Researcher: The target is 6-carboxy-5,6,7,8-tetrahydropterin synthase, with this sequence: MQIYKEFRFEAAHFLPSAPPGSPNSRVHGHSFRARIVIDGEPGPKTGYIFHFDELAAALADTEDALDHRMLNEIDGLEAPTLERIAMWIWNRLANRIPGLAQVEVHRDSCNEGCIYRGPAPETRLAAE

The starting minibinder is: GGYRVMTAAEVRAELRALARRLGVSDVEALLDDLMEWFARPQRGVEPDDVEFTETPDFRRFLRSFFRLELRDYLRSGGRVRTSRRRRFR

Predicted structure:
């Protein structure tokens, strides 16, 4: 069973490896919509998978780190593709949110987005 | 893709016009600081040479961002942000 919460942020960025003179080589801004999906089972007493108040607090912290920023100046986002933004959000939340299943980052005005499901889980857990 | 290029001069003009509509006329130091901020992560780009791609949300971002920066500027008595010393660690 899955639950989710979204947050929005507005940020500027450019892609350092984009061809010179291309749109991505210049500074530009987007409104982003992020979705955080948690997988789990409802607690037998509580009836919920994860407290939405705790989820809201973690997402507010993540939003504050991204909102109204030049993404290229954030550690780990020097070349901020949608894929790298999604992975950055995952890495920030992974130790706070048991059952983190998916991070999505959308540019709704451009009809595009990234869906990231984290590292491949089966490759490491067999030994540990 | 055919998004319009905006120059540093066009961005300055838009932000200056927004400041005037908000009743603030003395913003050139703030505008200089903001252009330096946009240029800083770009190797070999001078503040007056920064170019922008006018994505669908760009002007909304720009205005929203500037309103926050203008508020801090006014609260400081017209000081520009010097806390741009955030270094990657």
């Amino acid at each position: 069973m899955q639950i989710y919460k979204e947050f929005r942020f507005e940020a500027a960025h450019f892609l350092p490896s984009a061809p010179p003179g291309s749109p991505n080589s210049r500074v530009h801004g987007h409104s982003f919509r992020a979705r955080i999906v948690i997988d789990g089972e409802p607690g037998p007493k509580t009836g919920y998978i994860f407290h939405f108040d705790e989820l809201a607090a973690a997402l507010a912290d993540t939003e504050d780190a991204l909102d109204h920023r030049m993404l290229n100046e954030i550690d780990g986002l020097e070349a901020p593709t949608l894929e790298r933004i999604a992975m950055w959000i995952w890495n920030r939340l992974a130790n706070r949110i048991p059952g983190l299943a998916q991070v999505e980052v959308h540019r709704d005005s451009c009809n595009e987005g990234c869906i990231y499901r984290g590292p491949a889980p089966e490759t490491r857990l067999a030994a540990e | 893709g055919g998004y319009r290029v905006m120059t540093a001069a066009e961005v300055r003009a838009e932000l200056r016009a927004l400041a005037r509509r908000l009743g603030v006329s003395d913003v050139e130091a703030l505008l200089d600081d903001l252009m330096e901020w946009f240029a800083r992560p770009q190797r070999g780009v001078e503040p007056d040479d920064v170019e922008f791609t006018e994505t669908p949300d760009f002007r909304r971002f720009l205005r929203s961002f500037f309103r926050l920066e203008l508020r801090d500027y006014l609260r400081s008595g017209g000081r520009v942000r010097t806390s741009r010393r955030r270094r990657f660690r």

Modeller: All structures and outcomes here come from computed predictions of the interface, not from measurements of binding.

Researcher: Binder D57 lies against target H30 and S31, and hydrogen-bonds to S109 and the S31 backbone. What does D57S do?

Modeller: Predicted affinity is about level, so the starting design remains the parent. Serine trades those contacts for a hydrogen bond to the backbone of target G29. Binder F58 also reaches G29, while binder T55 loses its contacts with H28, G29 and H30. The gains and losses may offset each other.

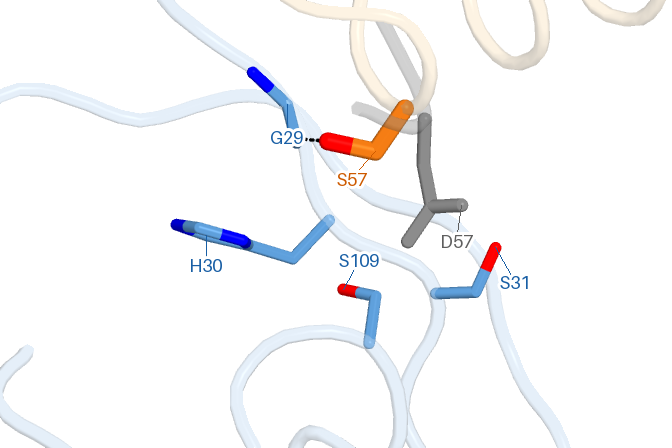
D57S beside target G29, H30, S31 and S109, with the old side chain in gray, the new one in orange and target residues in blue. Only one of the repeated predictions is pictured each time, with dashes for its possible hydrogen bonds; the text follows the consensus of the predictions, so the two can differ.

Researcher: What about F65Y, in the binder's third helix, where the phenylalanine rests on target H68?

Modeller: The predicted effect is neutral, and the parent stays. Tyrosine rests on H68 too, so its hydroxyl seems tolerated without adding anything.

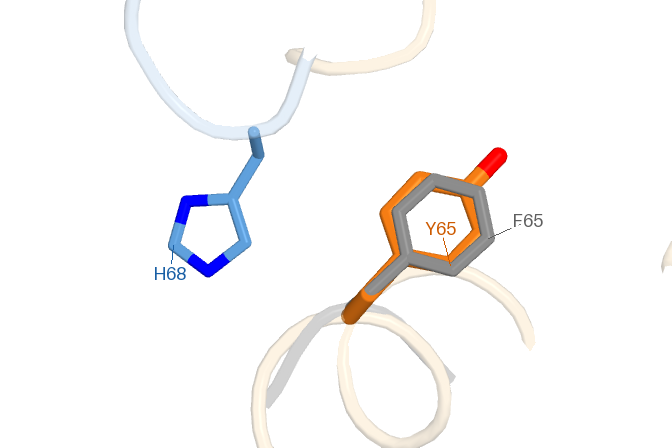
F65Y with target H68.

Researcher: Binder loop residue T55 touches target H28 and H30 and hydrogen-bonds to the G29 backbone. How does T55L fare?

Modeller: Predicted affinity falls, and the mutation is dropped. Leucine still touches both histidines but has no hydroxyl for the hydrogen bond, and binder D57 leaves target S31. D57S loses that same bond at no net cost, so leucine's bulk may be part of the problem.

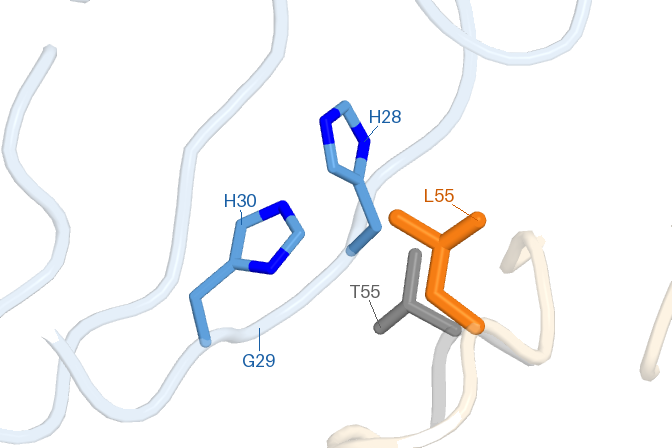
T55L alongside target H28, G29 and H30.

Researcher: R84, in the binder's C-terminal loop, has no consistent contact with the target. What happens with R84P?

Modeller: Predicted affinity rises, and this design becomes the parent. The backbone at position 84 now hydrogen-bonds to target R69, and binder F38 gains a contact with M70. Proline restricts the backbone and may hold the loop in a useful shape. Removing a positive charge near R69 could also help.

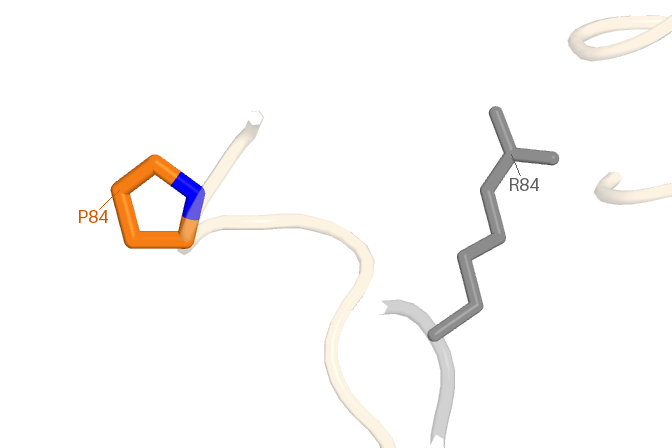
R84P, with the old binder superimposed on the new pose and no target residue near enough to show.

Researcher: On that parent, what about R60A? This arginine in the binder's third helix only grazes target E10 and S31.

Modeller: The predicted effect is strongly negative, so R60 stays. Alanine makes no lasting contact, and binder F61 and F88 lose target H68 and E73, respectively. Arginine's faint contacts hardly explain so large a drop, though its charge may complement E10.

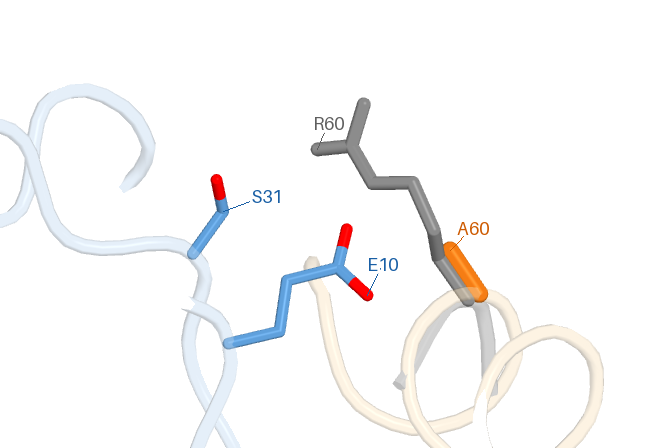
R60A near target E10 and S31.

Researcher: In the same helix, binder F58 sits against target H28. What comes of F58N?

Modeller: Predicted affinity falls sharply, and the parent is retained. Asparagine keeps the H28 contact and hydrogen-bonds to the backbone of target V27 and G29. Binder Y3 gains target P23, while T55 loses its contacts. The new polar bonds probably cannot replace the surface that an aromatic ring buries.

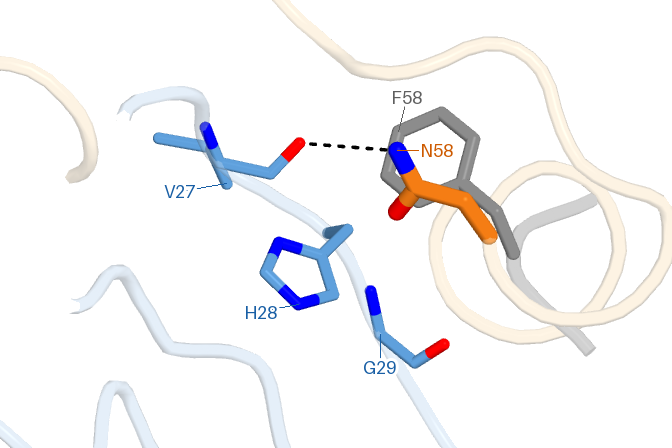
F58N with target V27, H28 and G29.

Researcher: R40, in the binder's second helix, forms a salt bridge with target E73. How does R40K compare?

Modeller: It has a negative predicted effect and is set aside. Lysine only brushes E73, binder F88 loses E73 as well, and F61 leaves target G29. The charge is unchanged, so arginine's longer reach and broad guanidinium group probably matter.

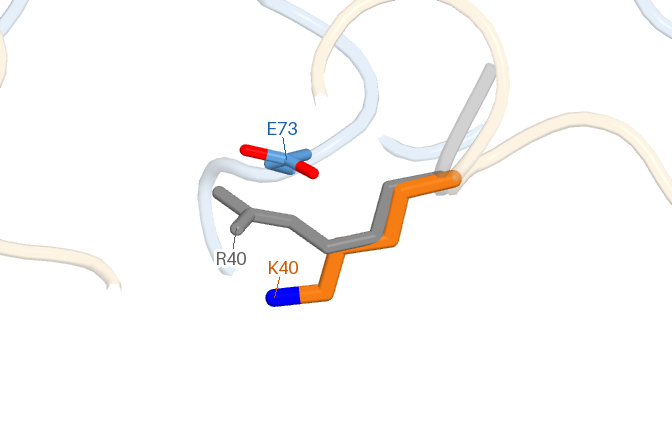
R40K and target E73.

Researcher: In the parent, binder loop residue R85 lies along target H68 and R69. What does R85H do?

Modeller: It lowers predicted affinity, so arginine stays. Histidine holds no stable contact with the target, perhaps because it is too short to lie across those residues.

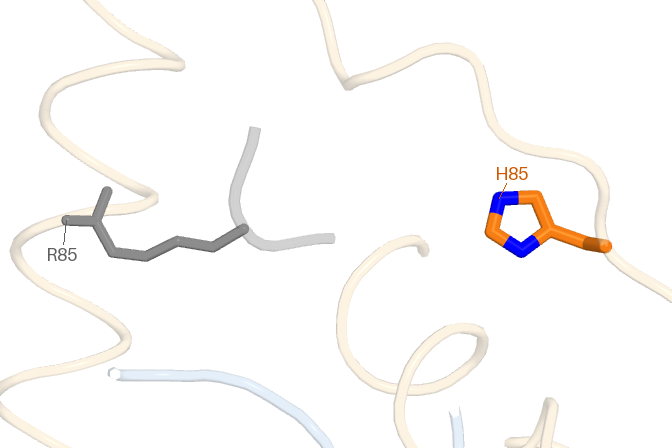
R85H, with the old binder overlaid on the new pose and no target residue close enough to draw.

Researcher: Further along that loop, binder F88 leans on target E73. What about F88D?

Modeller: The predicted effect is negative, and the parent is unchanged. Aspartate finds no lasting partner. It gives up the ring's packing surface and may also be repelled by the negative charge of E73.

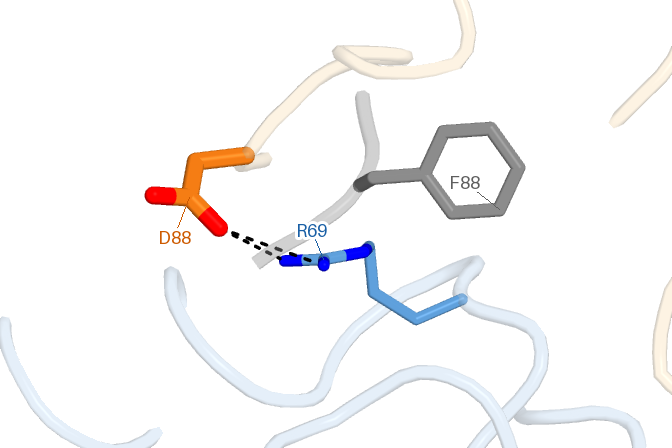
F88D near target R69, with the old binder superimposed on the new pose.

Researcher: Binder F61, in the third helix, touches target E10, A11, A12, G29 and H68. How does F61W turn out?

Modeller: Predicted affinity drops steeply, so it is not kept. Tryptophan retains E10, A11 and A12 but loses G29 and H68. Binder F38, P56 and D57 also lose target M70, C110 and S31, respectively. The larger ring may fit poorly and displace its neighbours.

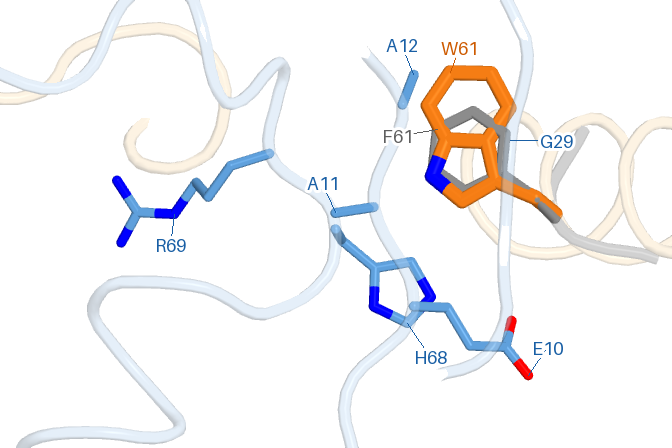
F61W among target E10, A11, A12, G29, H68 and R69.

Researcher: F38, in the binder's second helix, contacts target V27 and M70. What is the effect of F38S?

Modeller: Predicted affinity falls, and phenylalanine stays. Serine scarcely reaches either residue. Both are nonpolar, so a small polar side chain probably leaves a hydrophobic patch uncovered.

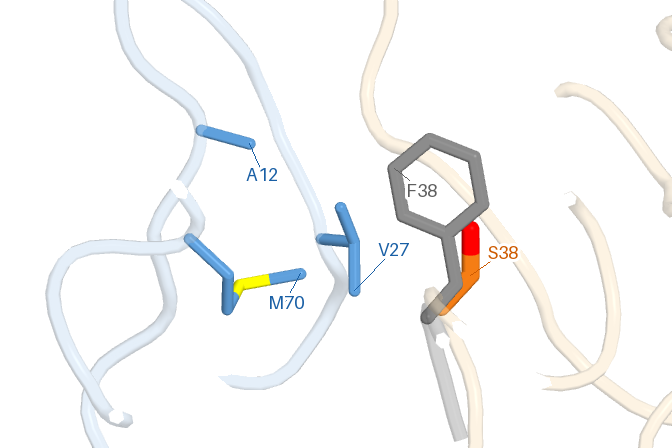
F38S with target A12, V27 and M70.

Researcher: E51, in the binder's second strand, lies against target R26 and pairs backbone to backbone with V27. And E51H?

Modeller: The predicted effect is negative, so the parent stands. Histidine preserves both interactions, and the contacts therefore don't explain the result. Losing a negative charge beside R26 is one possible cause.

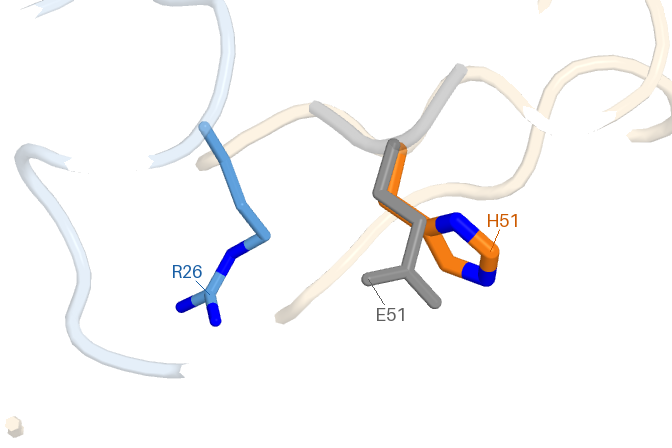
E51H next to target R26.

Researcher: Back at binder F61, with its contacts to target E10, A11, A12, G29 and H68, what does F61Q give?

Modeller: It gives a large fall in predicted affinity and is discarded. Glutamine touches only target H30, while binder F38, P56 and D57 lose M70, C110 and H30, respectively. A polar amide seems ill suited to the largely nonpolar surface around the two alanines.

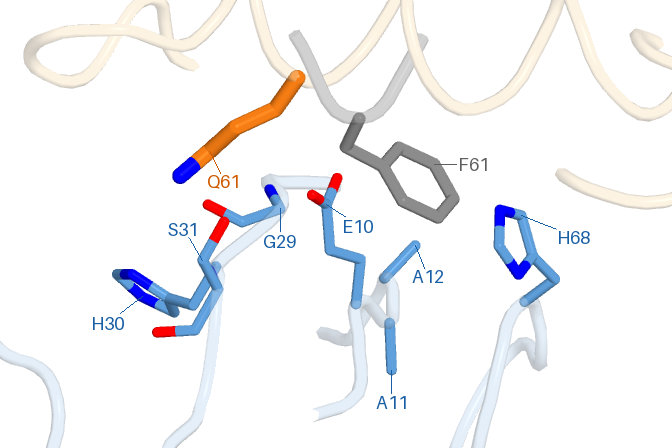
F61Q amid target E10, A11, A12, G29, H30, S31 and H68.

Researcher: And F61M, replacing the same ring at that site?

Modeller: Predicted affinity is essentially unchanged, so the parent keeps F61. Methionine holds target A11, A12 and G29 but not E10 or H68. Binder F65 picks up E10 and A11, although F38 loses M70 and F88 loses E73. Taken together, the variants suggest that this site needs a hydrophobic side chain of moderate size, which need not be aromatic.

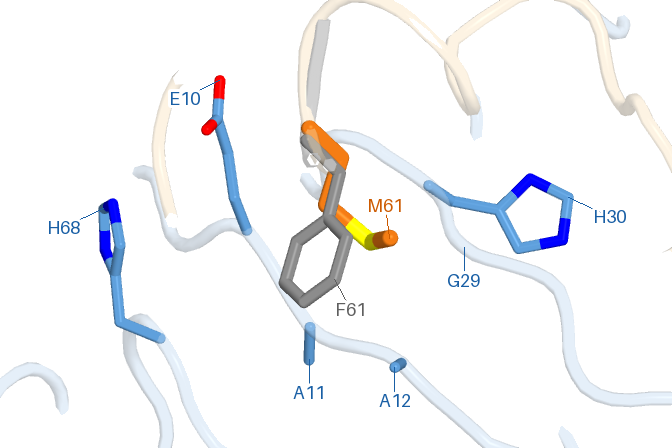
F61M with target E10, A11, A12, G29, H30 and H68.

Researcher: F52, in the binder's second strand, rests on target V27. What happens with F52Y?

Modeller: The predicted effect is positive, and this design becomes the parent, carrying R84P with it. Tyrosine stays on V27. Binder Y3 gains target P23 and F58 gains G29, while T55 loses its contacts. The hydroxyl shows no bond to the target, so the cause is unclear, though the binder may settle a little differently.

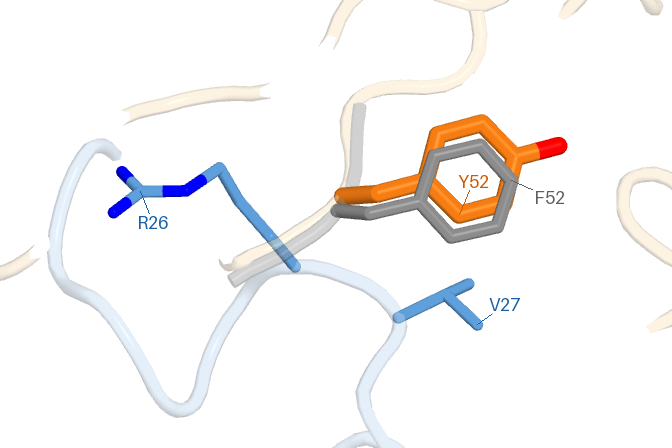
F52Y beside target R26 and V27.

Researcher: Binder loop residue Q42 touches target F14. How does Q42M fare?

Modeller: Predicted affinity goes down, so glutamine stays. Methionine keeps F14 and adds target V27, but binder P84 loses its hydrogen bond to R69 and F88 loses E73. Binder R89 also moves away from the like-charged R69. The disturbance of the C-terminal loop may outweigh the local gain.

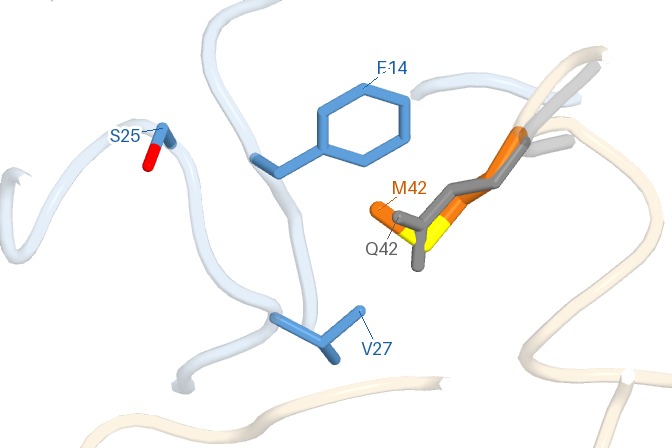
Q42M with target F14, S25 and V27.

Researcher: Which design is best overall?

Modeller: The one combining R84P and F52Y. Its predicted affinity is far above that of the start, and its interface is modelled with confidence. Its sequence is: GGYRVMTAAEVRAELRALARRLGVSDVEALLDDLMEWFARPQRGVEPDDVEYTETPDFRRFLRSFFRLELRDYLRSGGRVRTSPRRRFR

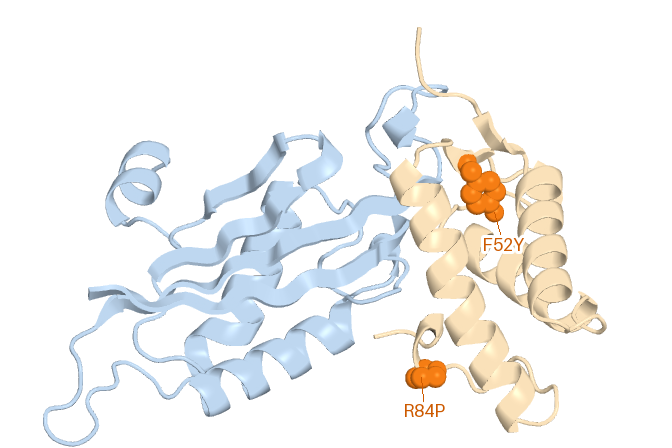
The final complex, with the target in pale blue, the binder in pale orange and the side chains that differ from the start as orange spheres.

Researcher: So what does this target want from a binder?

Modeller: The predictions favor a binder strand whose residues 51 and 53 pair with the backbone of target V27, with glutamate at 51 beside R26 and tyrosine at 52. They favor hydrophobic packing from binder F38 on V27, F58 on H28, and phenylalanine or methionine at 61 on A11 and A12. Arginine is preferred at binder 40, for the salt bridge to target E73, and at 60, despite little direct contact. In the C-terminal loop, binder P84, R85 and F88 suit target R69, H68 and E73, respectively.

Binder position 57 tolerates serine, and 65 tolerates tyrosine. The predictions argue against polar replacements for the rings at 38, 58, 61 and 88, against tryptophan at 61, and against swapping T55 for leucine or Q42 for methionine.